Engineer: The target is an antibiotic biosynthesis monooxygenase from Alphaproteobacteria.

Target sequence: MKIIVGFFTTKPGKRADYLEAAREHLEKSRLDPDCLYIELVPMPDDPDRILLAEAFTSEEAHRRHEDTDHMRALWAVGPTLLSHVVIDNVISEQVQHIDERFG

Starting minibinder: SEEEEIEQDARDAVRAARILYDGSGSPEILAFILRRFVNEPPVPRALAERVLRALAEEPDEVGPVARRLLAELRAR

Predicted structure:
């Protein structure tokens, strides 16, 4: 199993736009039997923060998920709406940490 | 084996839950995510129980959240 925890910061006032841009991606991901869980949760304490939680049956399943048209469509606009992304990929008790900022 | 896979998956889920709580500071978000993770198919009940048992031993707000969810799981 591969688990992903992400902490996204949107550009000011862009959280609703990002959640709408992600709608199709979430819907199509939930149809994948290897996608056990996917949620984008707006954080109540900060109007510009979103928590991402994902789980896949395997690293290969997650890699196939990243190579989808709906994933590419989301990341085509993501950097224009997000200012900061922190992602932790949890595999076999190891954590791959990704920390990216956008202009 | 199936038992070894559940044990490994449980350790991964426990690690992920710790990251989630430490990064959010929110027991409410933790409870929401854990409730969905442990209650939604195709997550096996044995995995859900193992994860919640391990988290129930945590000394901070993670412990009470996990204990509440474990009681809910066992009541089903």
């Amino acid at each position: 199993m591969k688990i992903i925890v992400g902490f996204f910061t949107t550009k000011p006032g862009k959280r609703a736009d990002y959640l709408e841009a992600a709608r199709e991606h979430l819907e199509k991901s939930r149809l994948d039997p290897d996608c056990l869980y996917i949620e984008l949760v707006p954080m109540p304490d900060d109007p510009d923060r979103i928590l991402l939680a994902e789980a896949f049956t395997s690293e290969e399943a997650h890699r196939r998920h990243e190579d989808t048209d709906h994933m590419r469509a989301l990341w085509a606009v993501g950097p224009t709406l997000l200012s900061h992304v922190v992602i932790d990929n949890v595999i076999s008790e190891q954590v791959q940490h990704i920390d990216e900022r956008f202009g | 084996s199936e038992e070894e896979e559940i044990e490994q998956d449980a350790r991964d889920a426990v690690r992920a839950a710790r990251i989630l709580y430490d990064g959010s500071g929110s027991p409410e978000i933790l409870a929401f995510i854990l409730r969905r993770f442990v209650n939604e198919p195709p997550v096996p009940r044995a995995l859900a129980e193992r994860v919640l048992r391990a988290l129930a031993e945590e000394p901070d707000e993670v412990g009470p959240v996990a204990r509440r969810l474990l009681a809910e799981l066992r009541a089903r």

Analyst: All structures and effects here are computed predictions, with no experimental confirmation.

Engineer: What does Ile29Glu do in the binder's second helix?

Analyst: It is predicted to diminish binding sharply. Binder Ile29 rests against target Leu51, whereas the glutamate variant cannot be placed confidently. Burying a charge beside leucine is probably costly.

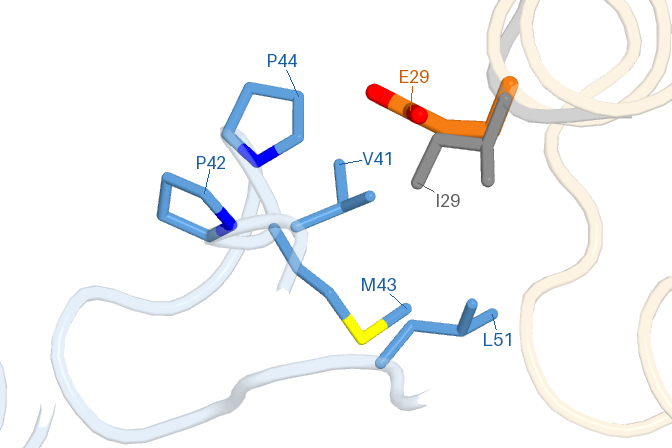
Ile29Glu is laid onto the parent's pose near target Val41, Met43 and Leu51, with the old side chain gray, the new one orange and target residues blue. The close-ups each come from a single predicted structure, whose polar contacts are dashed; some don't hold up in repeat predictions, and the text doesn't count them.

Engineer: And Ile19Trp, in the first helix?

Analyst: The predicted effect is strongly negative. Binder Ile19 fits against target Val5, Asp88 and Val95, all on strands. With tryptophan there is no reliable binding arrangement, perhaps because its rings need too much room.

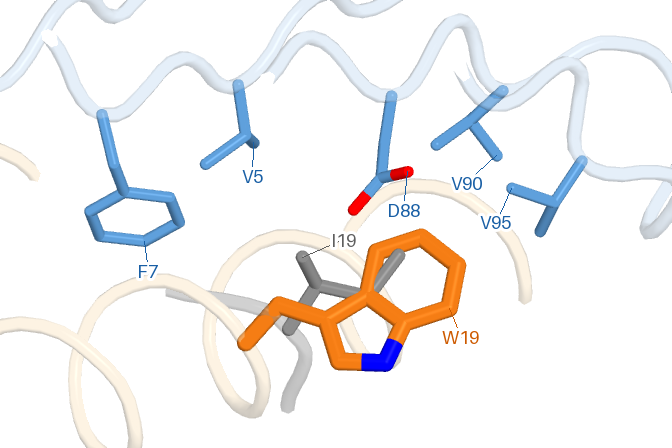
Ile19Trp is shown with target Val5, Phe7, Asp88 and Val95.

Engineer: What about Ser24Ile?

Analyst: Predicted binding is essentially unchanged, so the parent sequence stays. In the first helix, binder Ser24 only grazes target Phe7, Met43 and Leu51. Isoleucine settles against the latter two, but binder Gln8 loses contact with target Ser92, possibly offsetting that gain.

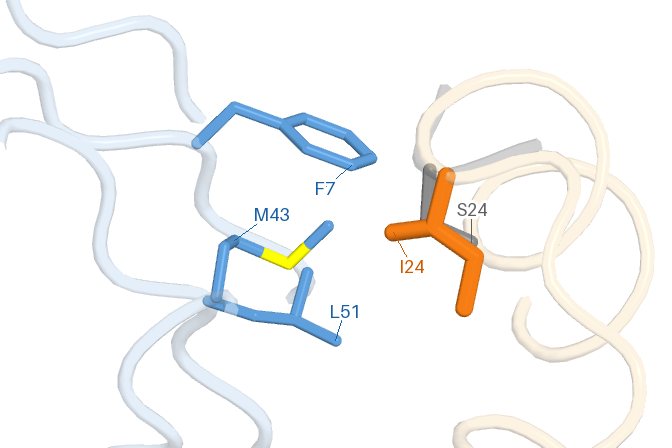
Ser24Ile appears beside target Phe7, Met43 and Leu51.

Engineer: How does Ala16Tyr fare?

Analyst: It is predicted to diminish binding greatly. Binder Ala16, on the first helix, meets target Ile3 with just a methyl group. The tyrosine variant has no dependable placement, suggesting that helix and strand lie too close for a ring.

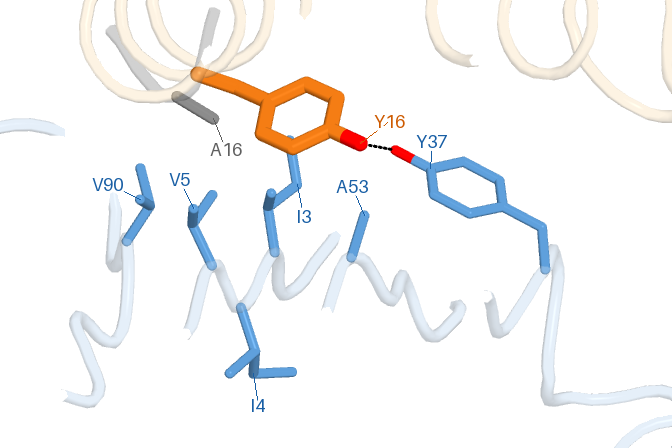
Ala16Tyr is drawn with target Ile3, Val5, Tyr37 and Val90.

Engineer: What happens with Arg36Leu?

Analyst: This replacement is predicted to boost binding greatly, and the variant becomes the parent sequence. On the second helix, binder Arg36 lies against target Tyr37 and Glu39 and forms a salt bridge with the glutamate. Leucine touches both without the bridge. It may cover the same surface at a lower cost in shedding water and immobilizing a long side chain.

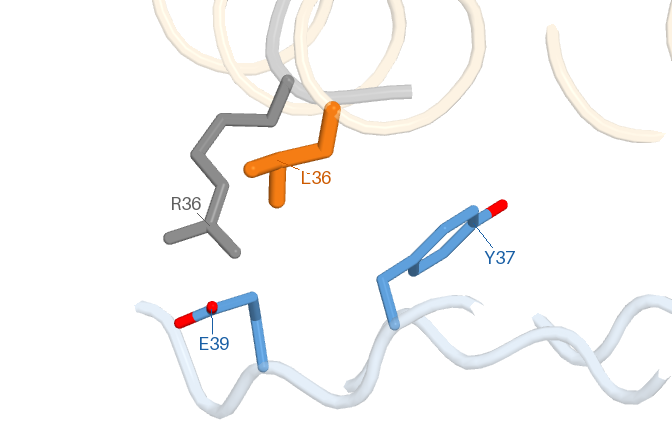
Arg36Leu is shown against target Tyr37 and Glu39.

Engineer: And Leu20Ile?

Analyst: The predicted effect is neutral, and it is not adopted. Binder Leu20, in the first helix, reaches target Val5 and Leu51; isoleucine retains only Val5. Binder Ile29 and Ile33 also lose target Leu51 and Glu39, respectively, so some packing can apparently go at little cost.

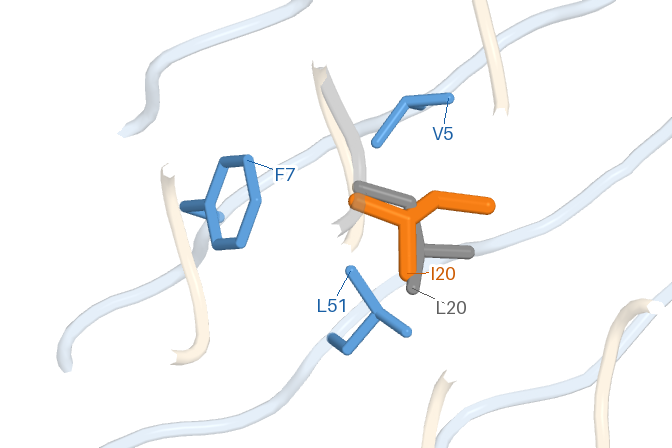
Leu20Ile appears with target Val5, Phe7 and Leu51.

Engineer: What does Asp9Leu do?

Analyst: It has a large negative predicted effect. Binder Asp9, on the first helix, touches target Met1 and hydrogen-bonds to its backbone. Leucine's side chain cannot make that bond, which may be why this variant yields no convincing complex.

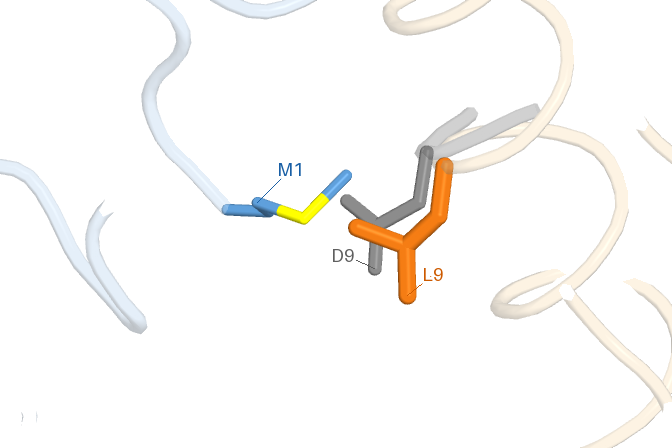
Asp9Leu is drawn beside target Met1.

Engineer: How about Glu40Tyr, in the loop after the second helix?

Analyst: Binding is predicted to diminish steeply. Binder Glu40 merely brushes target Leu36, while tyrosine leans on target Tyr37. However, binder Asp12 loses its packing against target Ser92, and binder Ile33 against target Glu39. Accommodating the ring may disturb the helices' fit.

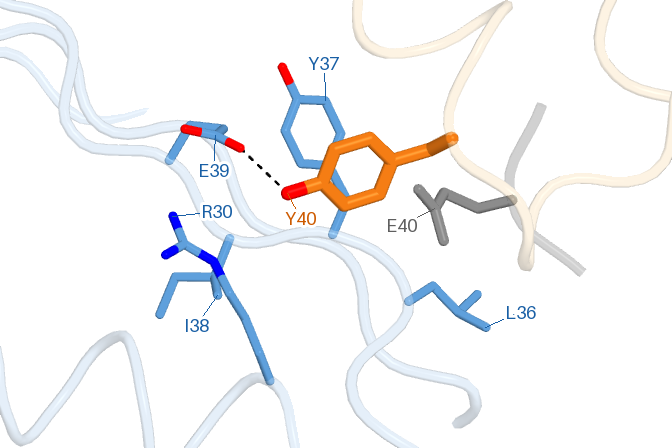
Glu40Tyr is shown near target Leu36, Tyr37 and Glu39.

Engineer: And Val43Leu, further along that loop?

Analyst: The predicted effect is negative. Either side chain only skims target Met1 and Leu36, so the local contacts do not explain it. Elsewhere, binder Leu20 loses contact with target Val5.

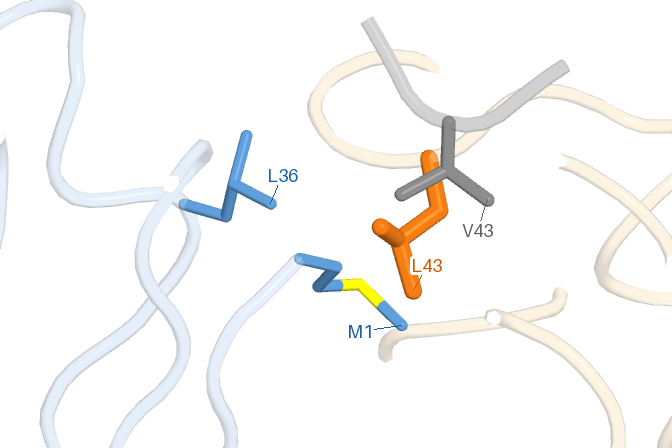
Val43Leu appears with target Met1 and Leu36.

Engineer: What about Ser24Val?

Analyst: It is predicted to diminish binding severely. The serine's faint contacts with target Phe7, Met43 and Leu51 give way to an uncertain placement of the binder. Bulk or branching alone cannot explain this, since isoleucine is tolerated here, although in the parent sequence that has Arg36.

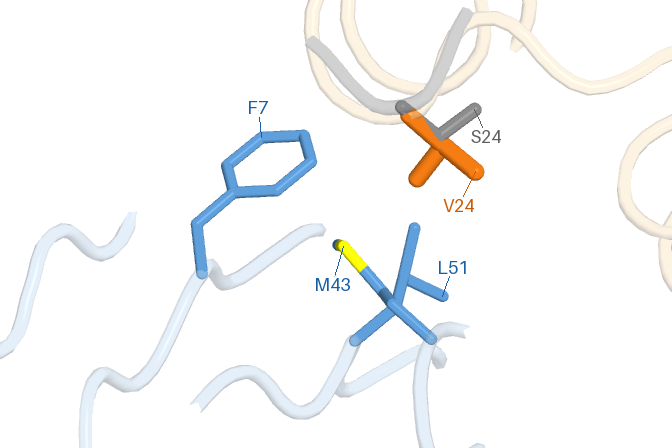
Ser24Val is laid onto the parent's pose near target Phe7, Met43 and Leu51.

Engineer: How does Asp12His fare?

Analyst: The predicted effect is strongly negative. Binder Asp12, in the first helix, nestles against target Val90, Ile91 and Ser92 and hydrogen-bonds to the backbone of target Ser92 and Glu93. Histidine still touches Val90 and Ser92 but bonds to the target's Met1 backbone instead. Binder Gln8 and Ile33 also lose target Ser92 and Glu39, respectively. A compact carboxylate probably suits the backbone around target Ser92 better.

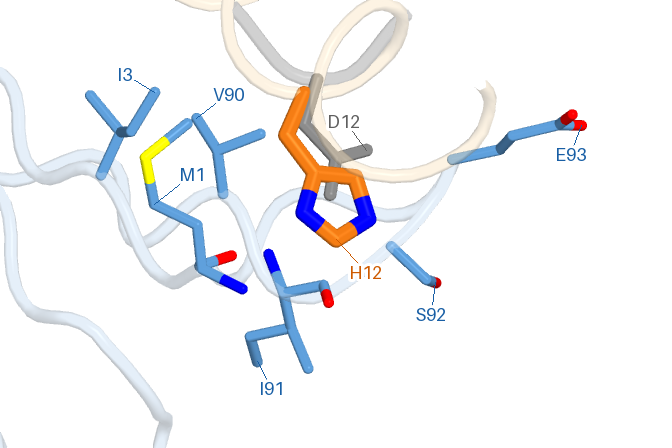
Asp12His is drawn with target Met1, Val90, Ser92 and Glu93.

Engineer: And Glu40Phe?

Analyst: This variant is predicted to diminish binding sharply. Phenylalanine turns a glancing contact with target Leu36 into packing against Leu36 and Tyr37. Meanwhile, binder Leu20, Ile29 and Phe32 lose target Val5, Leu51 and Glu39, respectively. As with tyrosine, a ring here seems to gain local contact at the wider interface's expense.

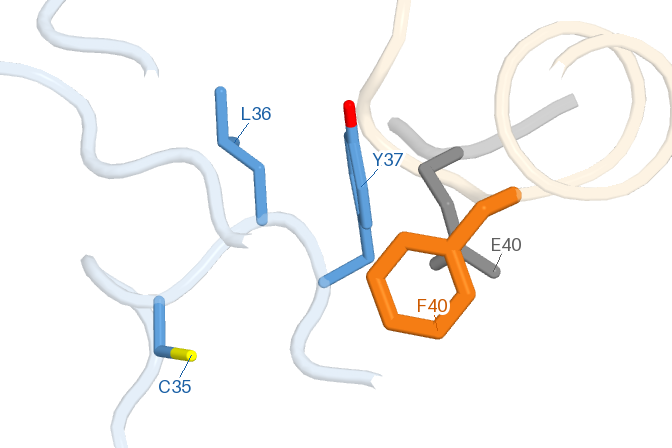
Glu40Phe is shown beside target Cys35, Leu36 and Tyr37.

Engineer: What happens with Val43Glu?

Analyst: Predicted binding stays about level, and the parent sequence is retained. Valine's light touch on target Met1 and Leu36 gives way to no consistent contact, while binder Leu47 picks up target Met1. The glutamate may remain in water, where its charge costs little.

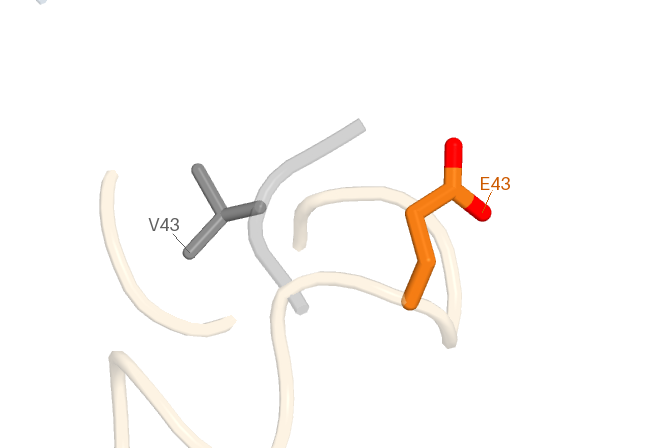
Val43Glu is shown with the old binder laid onto the new pose and no target residue near enough to draw.

Engineer: What does Pro42Gln do in the same loop?

Analyst: The predicted effect is positive, and the replacement joins Leu36 in the parent sequence. Glutamine preserves proline's contact with target Leu36 and adds a hydrogen bond to the backbone of target Pro33, plausibly anchoring the loop. Binder Ile19 also gains target Phe7, and binder Glu40 settles against target Leu36.

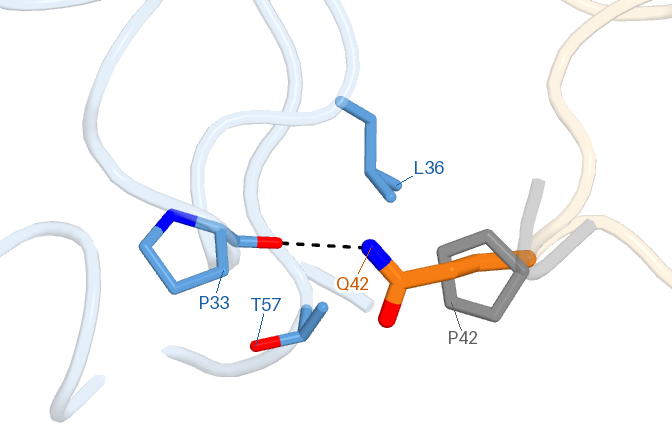
Pro42Gln appears with target Pro33, Leu36 and Thr57.

Engineer: How about Ile19Val?

Analyst: It is predicted to diminish binding. Valine keeps target Val5 and Asp88 but no longer reaches Phe7, and binder Asp9 loses its packing against target Met1. Together with the tryptophan variant, this suggests a space sized for isoleucine.

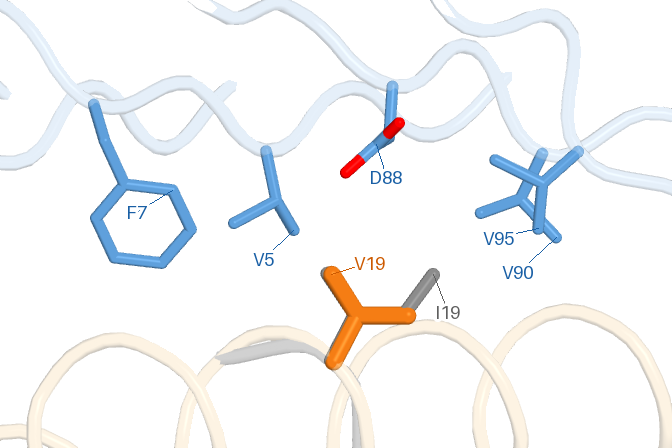
Ile19Val is drawn with target Val5, Phe7 and Asp88.

Engineer: And Gln42Ala?

Analyst: Here the predicted effect is negative. Alanine gives up the hydrogen bond to target Pro33 and scarcely reaches target Leu36, while binder Ile19 loses target Phe7. Glutamine's advantage therefore seems to come from its own side chain, beyond simply removing proline.

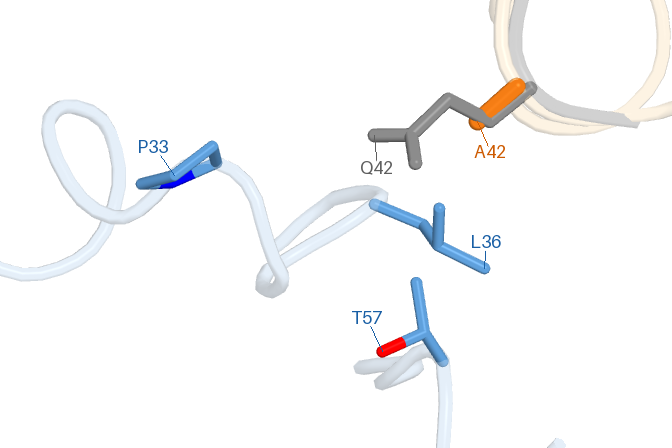
Gln42Ala is shown near target Pro33, Leu36 and Thr57.

Engineer: What about Arg15Ile, in the first helix?

Analyst: It is predicted to boost binding and enters the parent sequence. Binder Arg15 lies against target Val90 and Val95; isoleucine contacts Val90 and Glu93. Binder Asp12 gains target Ile91, and binder Ile19 exchanges target Phe7 for Val95, so the Phe7 contact appears dispensable. A compact nonpolar side chain may seat the helix better on these strands.

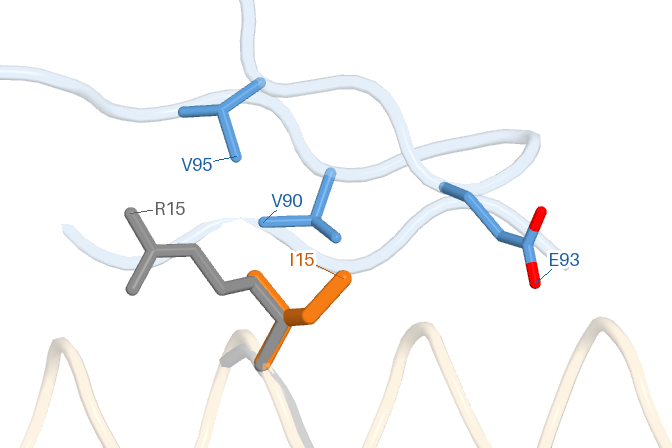
Arg15Ile appears beside target Val90, Glu93 and Val95.

Engineer: Which variant ranks best overall?

Analyst: The one combining Arg15Ile, Arg36Leu and Pro42Gln. Its modelled interface is confident, and its predicted effect relative to the start is strongly positive.

Its sequence is: SEEEEIEQDARDAVIAARILYDGSGSPEILAFILRLFVNEPQVPRALAERVLRALAEEPDEVGPVARRLLAELRAR

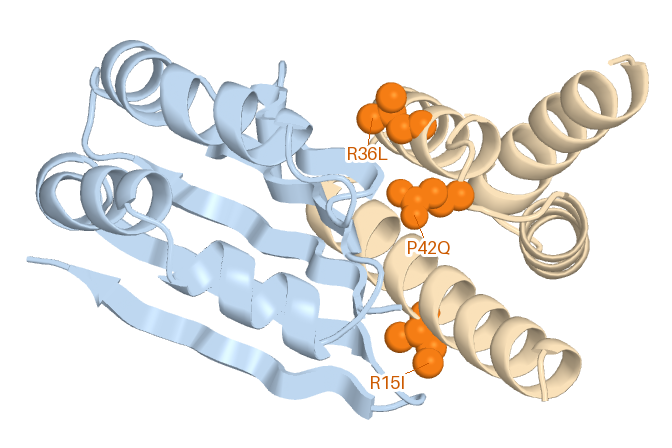
The whole final complex shows the target in pale blue and the binder in pale orange, with side chains that differ from the start as orange spheres.

Engineer: What does this target want from a binder?

Analyst: The predictions favor closely fitted nonpolar side chains over the target's strands. On the binder's first helix, that means Ile15 against target Val90, a small Ala16 against target Ile3, and Ile19 with leucine or isoleucine at position 20 against target Val5. On the second, binder Ile29, Phe32, Ile33, Leu36 and Phe37 cover the patch around target Tyr37, Glu39, Val41 and Leu51, although no variant probes binder positions 32, 33 or 37. Aliphatic residues outrank arginine at binder positions 15 and 36, even at the price of a salt bridge at 36.

At the target's loops, the predictions favor polar groups that bond to backbone: binder Asp9 to target Met1, binder Asp12 to target Ser92 and Glu93, and binder Gln42 to target Pro33. In the binder, they argue against surrendering those bonds, against glutamate at 29, aromatic rings at 16, 19 or 40, valine at 19 or 24, and leucine at 43. An added contact is best judged by what happens across the whole modelled interface.